Biochemist: The target is MprA, a bacterial transcriptional repressor: MSERDPLPAERKVLERLGHLPLDFRAMAAVSNLFRASTAIRRHMERTVLAEDRLSWTSFVVLWVLWVWDEMESRDLAAAVGISRPTSTGVVTTLERRGLVQRRRSDEDGRMVRVSLTPAGRRLIGSLFPRFNAAEAAVAACLTPQEQEALAGMLRAMYRTVGGNGAEG

The starting binder is a nanobody, numbered sequentially like the target: EVKLVESGGGLVQPGGSLRLSCAASGFTSTSGIMGWYRQTPGKQRDLVADITSSGRTNYGDSVKGRFTISRDNTKNTVYLQMNSLKPEDTAVYYCARHEVGPQSDVDYWGQGTQVTVSS

Backbone model:
Amino acid sequence: MSERDPLPAERKVLERLGHLPLDFRAMAAVSNLFRASTAIRRHMERTVLAEDRLSWTSFVVLWVLWVWDEMESRDLAAAVGISRPTSTGVVTTLERRGLVQRRRSDEDGRMVRVSLTPAGRRLIGSLFPRFNAAEAAVAACLTPQEQEALAGMLRAMYRTVGGNGAEG
Amino acid sequence: EVKLVESGGGLVQPGGSLRLSCAASGFTSTSGIMGWYRQTPGKQRDLVADITSSGRTNYGDSVKGRFTISRDNTKNTVYLQMNSLKPEDTAVYYCARHEVGPQSDVDYWGQGTQVTVSS
């Protein structure tokens, strides 16, 4: 059985619903995107992020701060694609671990800015190469050309649905 | 409306200096990365320098040690001090602002300012 063959669940869906006037090609593409995303996210959490006691969301927060540096807490929530209350909870957890720090703006008093501490910067800097190596291992079932094509197709779908993760 | 306006370009002799400015207006946040890119005829835009809202900088290899980027968040303005200019630095220089996060699909660009280094 090829790694590319339909899953048992997919065959059952066609068996039971194939008589309906549905777009099964589109269903396969979109449903397998969700299925692969969920499986890969859990795989990365268990095999890479767990070594540093990070959830997926905590990792993304650290990564965003690593690339974009200090930012307003509302921008951080938007950049990660999570609610402000969720972002506050994640930041609080990371602050307790000494990985991020918060400060208030003296001018506004309402603006909270979040940044990496030196320990947080060291952690993400050592973690990300290991994370990327695991990304490469996951993608190794695809040729480099297939990897490029897949990225392009995913970008197209992302833009079609209004790829900005901020609330509309 | 969102707008980036460059100034400070011009003609200068080799070894000379110029200071570019880029005034940003219409942005509600200072969290974006701002930077300078340059383009010569027939080539792609190349990164010259960028700077985060907290002042962390990144430079293209060909300008390290000669150019300095700085940022004034209270004025929403970014500057590029260009020293020891060479004929190879001749290009149109574009100011850019990169919104935060891996989900952003929008960058903002100025109209560009010409820098010409010639004897």

Where does it sit?

Structural biologist: On a largely helical surface, with a hydrophobic patch around target Trp63 and Trp68 and an acidic stretch from Asp69 to Asp75. The nanobody's CDR3 loop covers the patch, while CDR1 and CDR2 supply mostly polar contacts. All structures and outcomes here are computed, not measured.

Biochemist: What do the binder changes p.Ile33Leu, p.Ser53Gln and p.Pro102Met do?

Structural biologist: They bring a large predicted loss. Originally, Ile33 rests against target Trp68, Ser53 hydrogen-bonds to target Glu70 and Arg113, and Pro102 meets target Trp63 and Val64. The variant cannot be placed reliably, and no single change can be blamed.

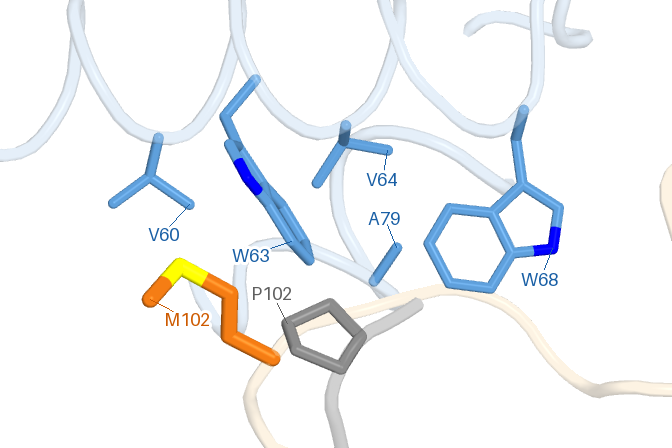
The p.Pro102Met change near target Trp63 and Val64, with the old side chain gray, the new orange and target residues blue. In every panel, a dashed line is a polar contact in that particular model; the discussion ignores those that don't recur across predictions.

Biochemist: And p.Val100Pro?

Structural biologist: Computed binding goes up, making this the best design so far. Proline keeps valine's contact with target Trp68 and adds target Ala79. Its ring may stiffen CDR3, where His98 gains a backbone hydrogen bond to that tryptophan, although CDR1 loses bonds to target Arg74 and Arg113.

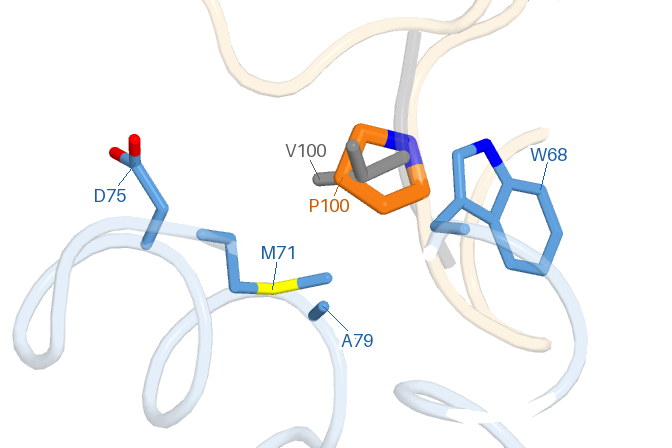
The p.Val100Pro change beside target Trp68 and Ala79.

Biochemist: What about adding p.Gly32Ala, p.Ser54Arg and p.Pro102Phe?

Structural biologist: A predicted gain, so all three carry forward, with the credit unassigned. Arg54 replaces serine's hydrogen bond to target Asp69 with a salt bridge and reaches target Ser115. The larger Phe102 keeps contact with target Val60 and Trp63, adding target Trp56 and a backbone bond to Ala79. Binder Ala32 only grazes target Trp68.

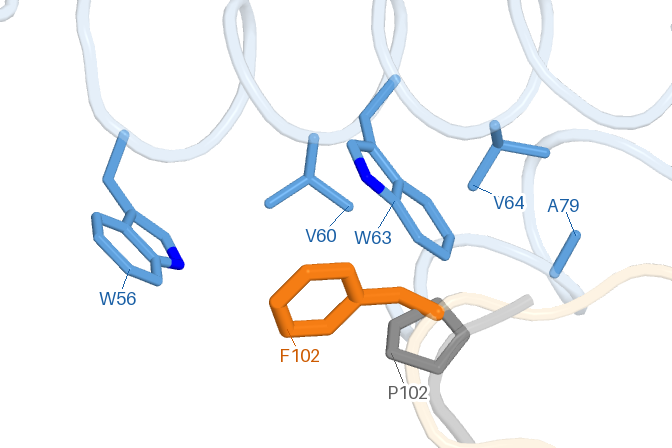
The p.Pro102Phe change among target Trp56, Val60 and Trp63.

Biochemist: How do p.Thr30Gln, p.Ile33Phe and p.Pro100Val fare?

Structural biologist: Predicted binding is greatly reduced, with no dependable pose. The changes may disturb Thr30's hydrogen bond to target Arg113, or the fit of Ile33 and Pro100 around target Trp68.

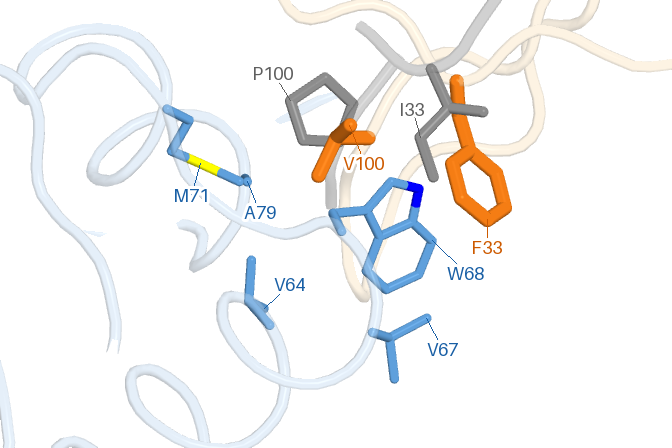
The p.Pro100Val and p.Ile33Phe changes around target Trp68.

Biochemist: And p.Ser31Ala, p.Arg54His and p.Gly101Arg?

Structural biologist: That design is much less likely to bind, by the model, and its placement is uncertain. Alanine lacks the hydroxyl Ser31 offers target Asp75, histidine is a poor salt-bridge partner for target Asp69, and arginine might crowd the hydrophobic patch that Gly101 skims.

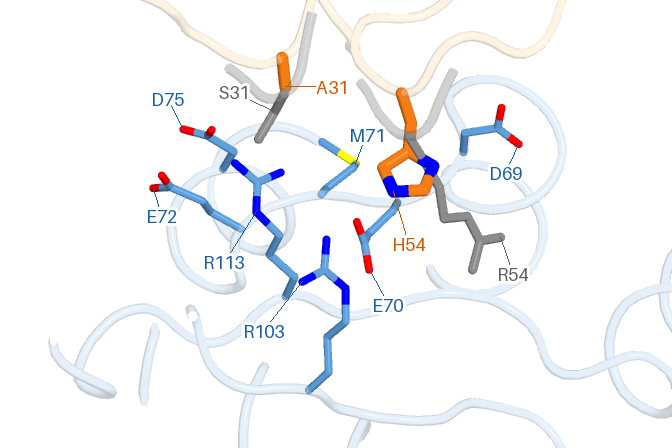
The p.Arg54His and p.Ser31Ala changes near target Asp69 and Asp75.

Biochemist: What does p.Arg54Lys do alone?

Structural biologist: Predicted binding is essentially unchanged, and arginine stays. Lysine still lies against target Asp69 and Glu70 but loses the salt bridge and the bond to target Ser115. It also avoids the like charge of target Arg121, which may compensate.

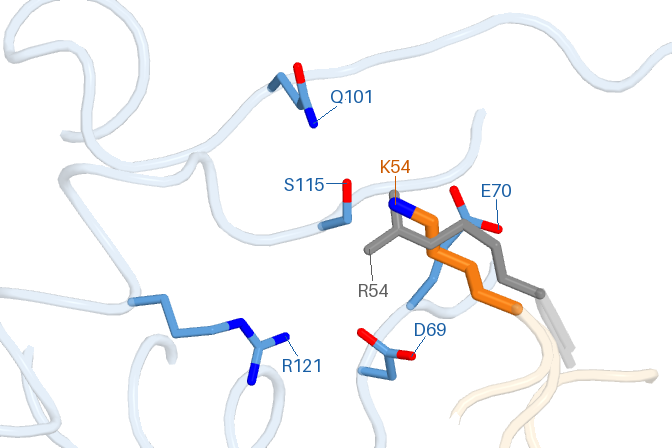
The p.Arg54Lys change near target Asp69, Ser115 and Arg121.

Biochemist: What follows from p.Pro100Leu with p.Asp105Ser?

Structural biologist: Computed binding goes down sharply. Leucine retains proline's partners and adds target Asp75, but His98 loses its backbone bond to target Trp68. Ser105 gives up aspartate's light contact with target Tyr158 and Asn164. Loop shape may matter more here than extra packing.

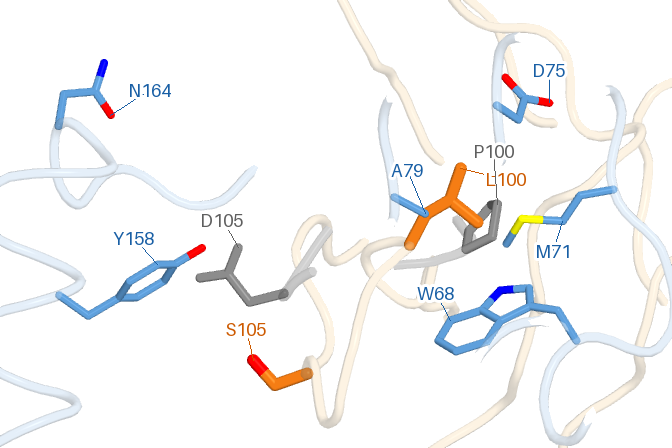
The p.Pro100Leu and p.Asp105Ser changes with target Trp68 and Tyr158.

Biochemist: And p.Thr52Lys, p.Arg56Gln and p.Phe102Val?

Structural biologist: A large predicted loss, without a trustworthy structure. The changes remove Thr52's hydroxyl and Arg56's charge, both suited to target Asp69, along with the ring lying against target Trp63. Any of these could matter.

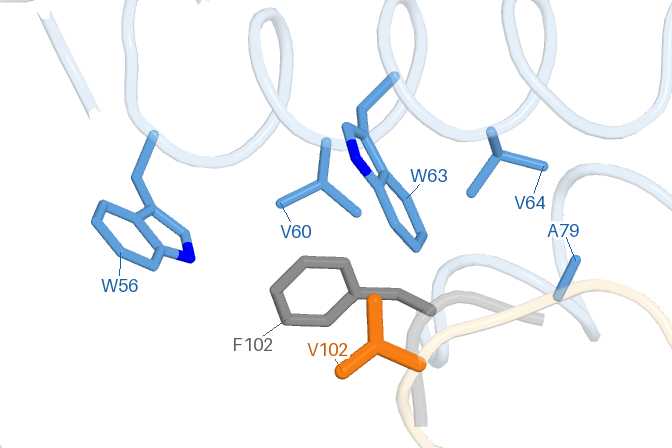
The p.Phe102Val change near target Trp56, Val60 and Trp63.

Biochemist: How about p.Ser104Asn with p.Val106Thr?

Structural biologist: Predicted binding is improved, and both join the best design so far. Neither new residue touches the target steadily, and Val106 only brushes target Ala166 beforehand, so their contacts don't explain it. The effect may be indirect: Phe102 leaves target Val60 and Ala79 for target Val64, Val67 and Trp68.

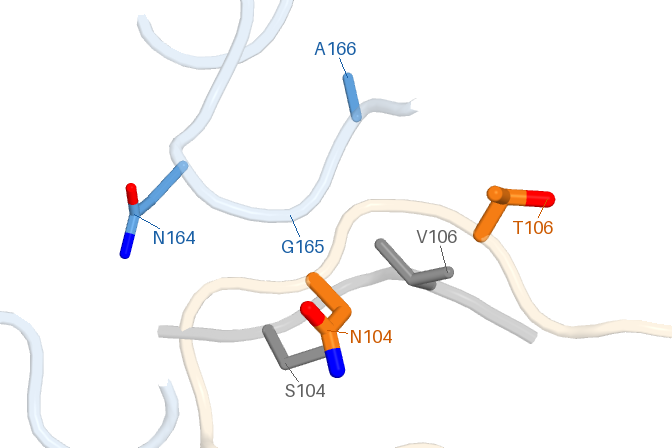
The p.Val106Thr and p.Ser104Asn changes near target Asn164 and Ala166.

Biochemist: What happens with p.Ser53Arg, p.Glu99Ser and p.Gly101Asp?

Structural biologist: Computed binding falls steeply. Arg53 gains a salt bridge to target Glu107, but loses serine's bonds to target Glu70 and Arg113 and puts positive charge beside the latter. Ser99 loses the backbone bond to target Trp68, while Asp101 makes only glancing contact.

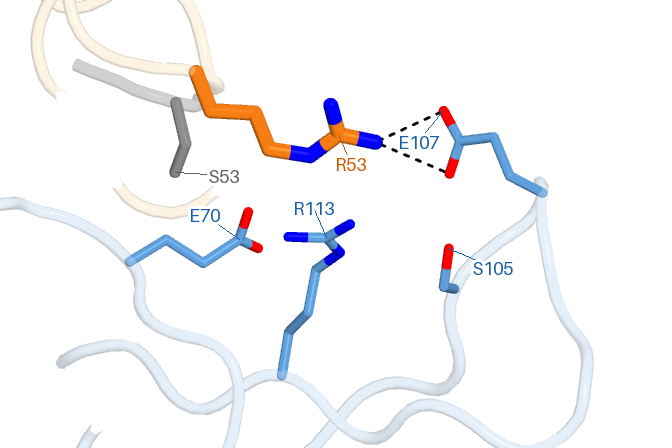
The p.Ser53Arg change among target Glu70, Glu107 and Arg113.

Biochemist: And p.Thr52Arg with p.Arg54Lys?

Structural biologist: The model makes this far less likely to bind. The pose shifts, and Arg52 bonds to the backbone of target Val67 instead of to target Asp69, which also loses its salt bridge to binder position 54. Since lysine alone is tolerated in an earlier design, the bulky Arg52 is the likelier cause.

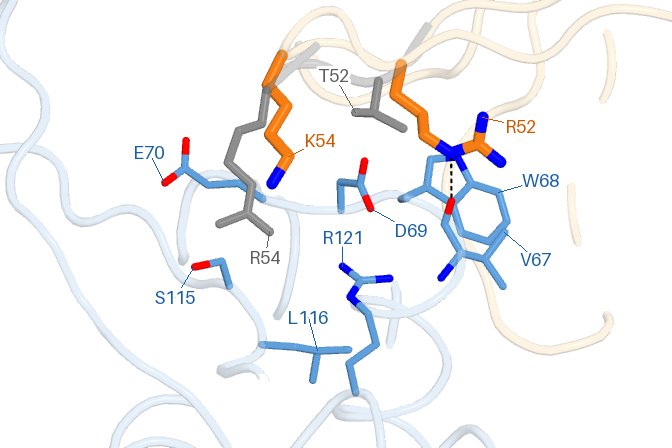
The p.Arg54Lys and p.Thr52Arg changes near target Val67 and Asp69.

Biochemist: What of p.Ser31Thr, p.Arg54Leu and p.Arg56Glu?

Structural biologist: Predicted binding is heavily reduced, and no reliable pose emerges. Target Asp69 loses its arginine partners and might repel Glu56. Threonine's extra methyl could also crowd Ser31's place against target Met71 and Asp75.

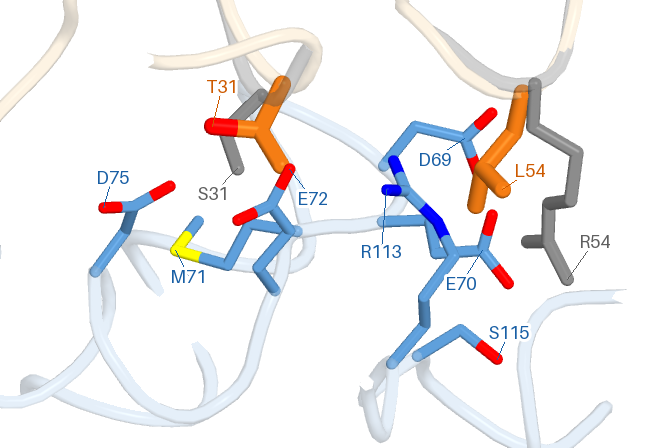
The p.Ser31Thr and p.Arg54Leu changes, overlaid on the earlier pose, near target Asp69, Met71 and Asp75.

Biochemist: How does p.Gln103Tyr compare?

Structural biologist: Computed binding holds about level, so glutamine stays. Tyrosine trades packing against target Asn164 for target Tyr158. The hydrogen bond to that target tyrosine survives, probably because it uses the binder's backbone.

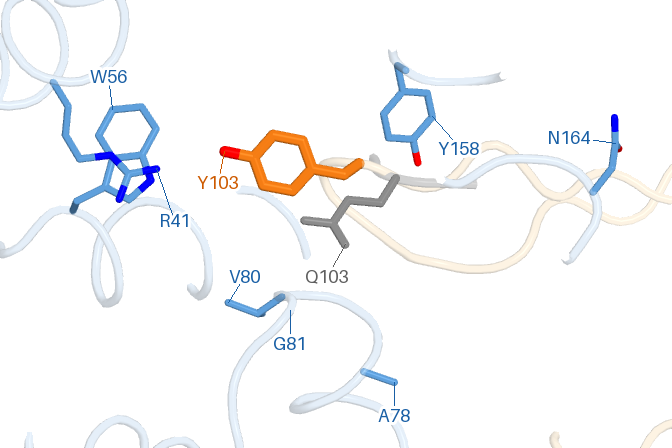
The p.Gln103Tyr change beside target Tyr158 and Asn164.

Biochemist: And p.Thr52Ile?

Structural biologist: The predicted loss is large. Isoleucine still touches target Asp69 but has no hydroxyl to bond with it, and contact with target Trp68 disappears. Neighbouring Ser53 also loses its bond to target Glu70. This spot seems to need a small hydrogen-bond donor.

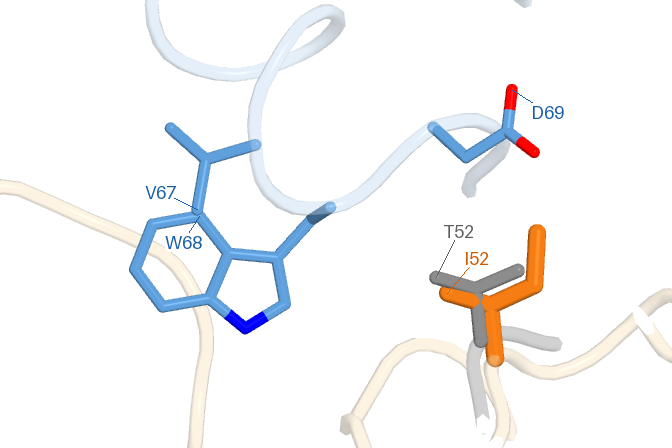
The p.Thr52Ile change beside target Trp68 and Asp69.

Biochemist: What about p.Thr30Val, p.Ser31Pro and p.Arg54Gln?

Structural biologist: Computed binding goes down. Pro31 and Gln54 preserve their packing, but the changed CDR1 positions lose hydrogen bonds to target Glu72, Asp75 and Arg113, and neutral glutamine forms no salt bridge with target Asp69. Packing alone appears insufficient on this polar stretch.

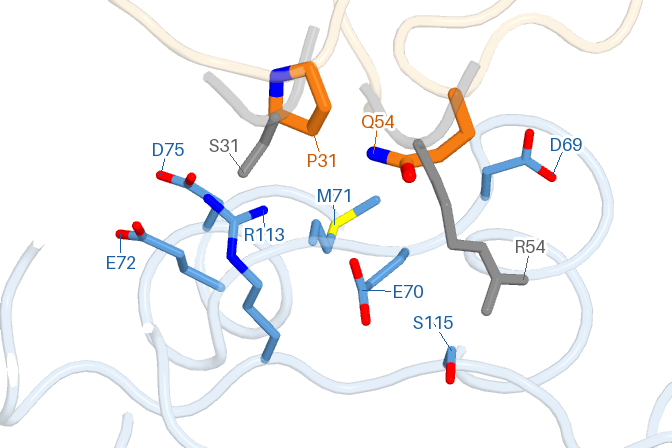
The p.Ser31Pro and p.Arg54Gln changes near target Asp69, Glu72 and Asp75.

Biochemist: And p.Ser29Ile?

Structural biologist: Predicted binding is strongly reduced. Serine hydrogen-bonds to target Asp75, whereas isoleucine finds no stable partner. Binder Thr28 and Thr30 also lose backbone bonds to target Arg74 and Glu72, suggesting that serine helps position CDR1.

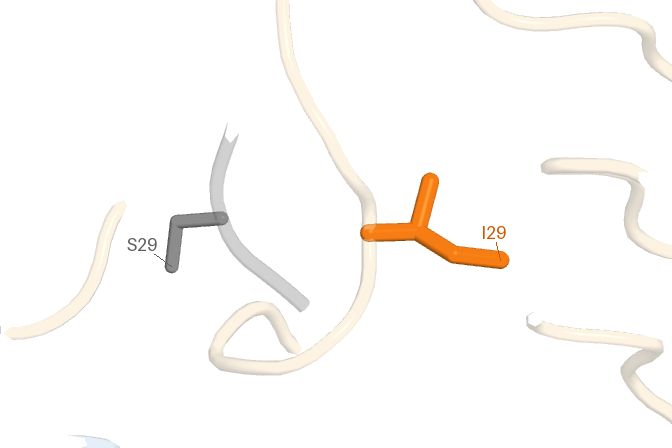
The p.Ser29Ile change, with the old binder overlaid on the new pose.

Biochemist: Which design is best overall?

Structural biologist: The one carrying p.Gly32Ala, p.Ser54Arg, p.Val100Pro, p.Pro102Phe, p.Ser104Asn and p.Val106Thr. It shows a large predicted gain over the start, with moderate confidence in its interface: EVKLVESGGGLVQPGGSLRLSCAASGFTSTSAIMGWYRQTPGKQRDLVADITSRGRTNYGDSVKGRFTISRDNTKNTVYLQMNSLKPEDTAVYYCARHEPGFQNDTDYWGQGTQVTVSS

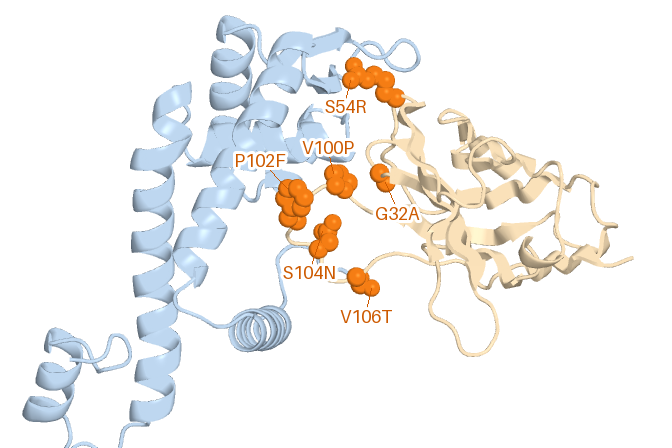
The final complex, with the target pale blue, the binder pale orange and side chains differing from the start as orange spheres.

Biochemist: So what does this target want from a binder?

Structural biologist: The predictions favor small hydroxyl side chains along the acidic stretch, most clearly Ser29 facing target Asp75 and Thr52 facing target Asp69. Binder Thr30, Ser31 and Ser53 fit that pattern, though only combined changes support them. Positive residues at binder positions 54 and 56 appear to suit target Asp69, with arginine or lysine serving at 54.

On the hydrophobic patch, the predictions favor Pro100 against target Trp68 and, less certainly, an aromatic ring at binder position 102, with CDR3's backbone hydrogen bonds intact. Position 103 accepts glutamine or tyrosine. The things to avoid are bulky or hydrophobic replacements for the small donors and, more tentatively, like charges beside target Asp69 or Arg113.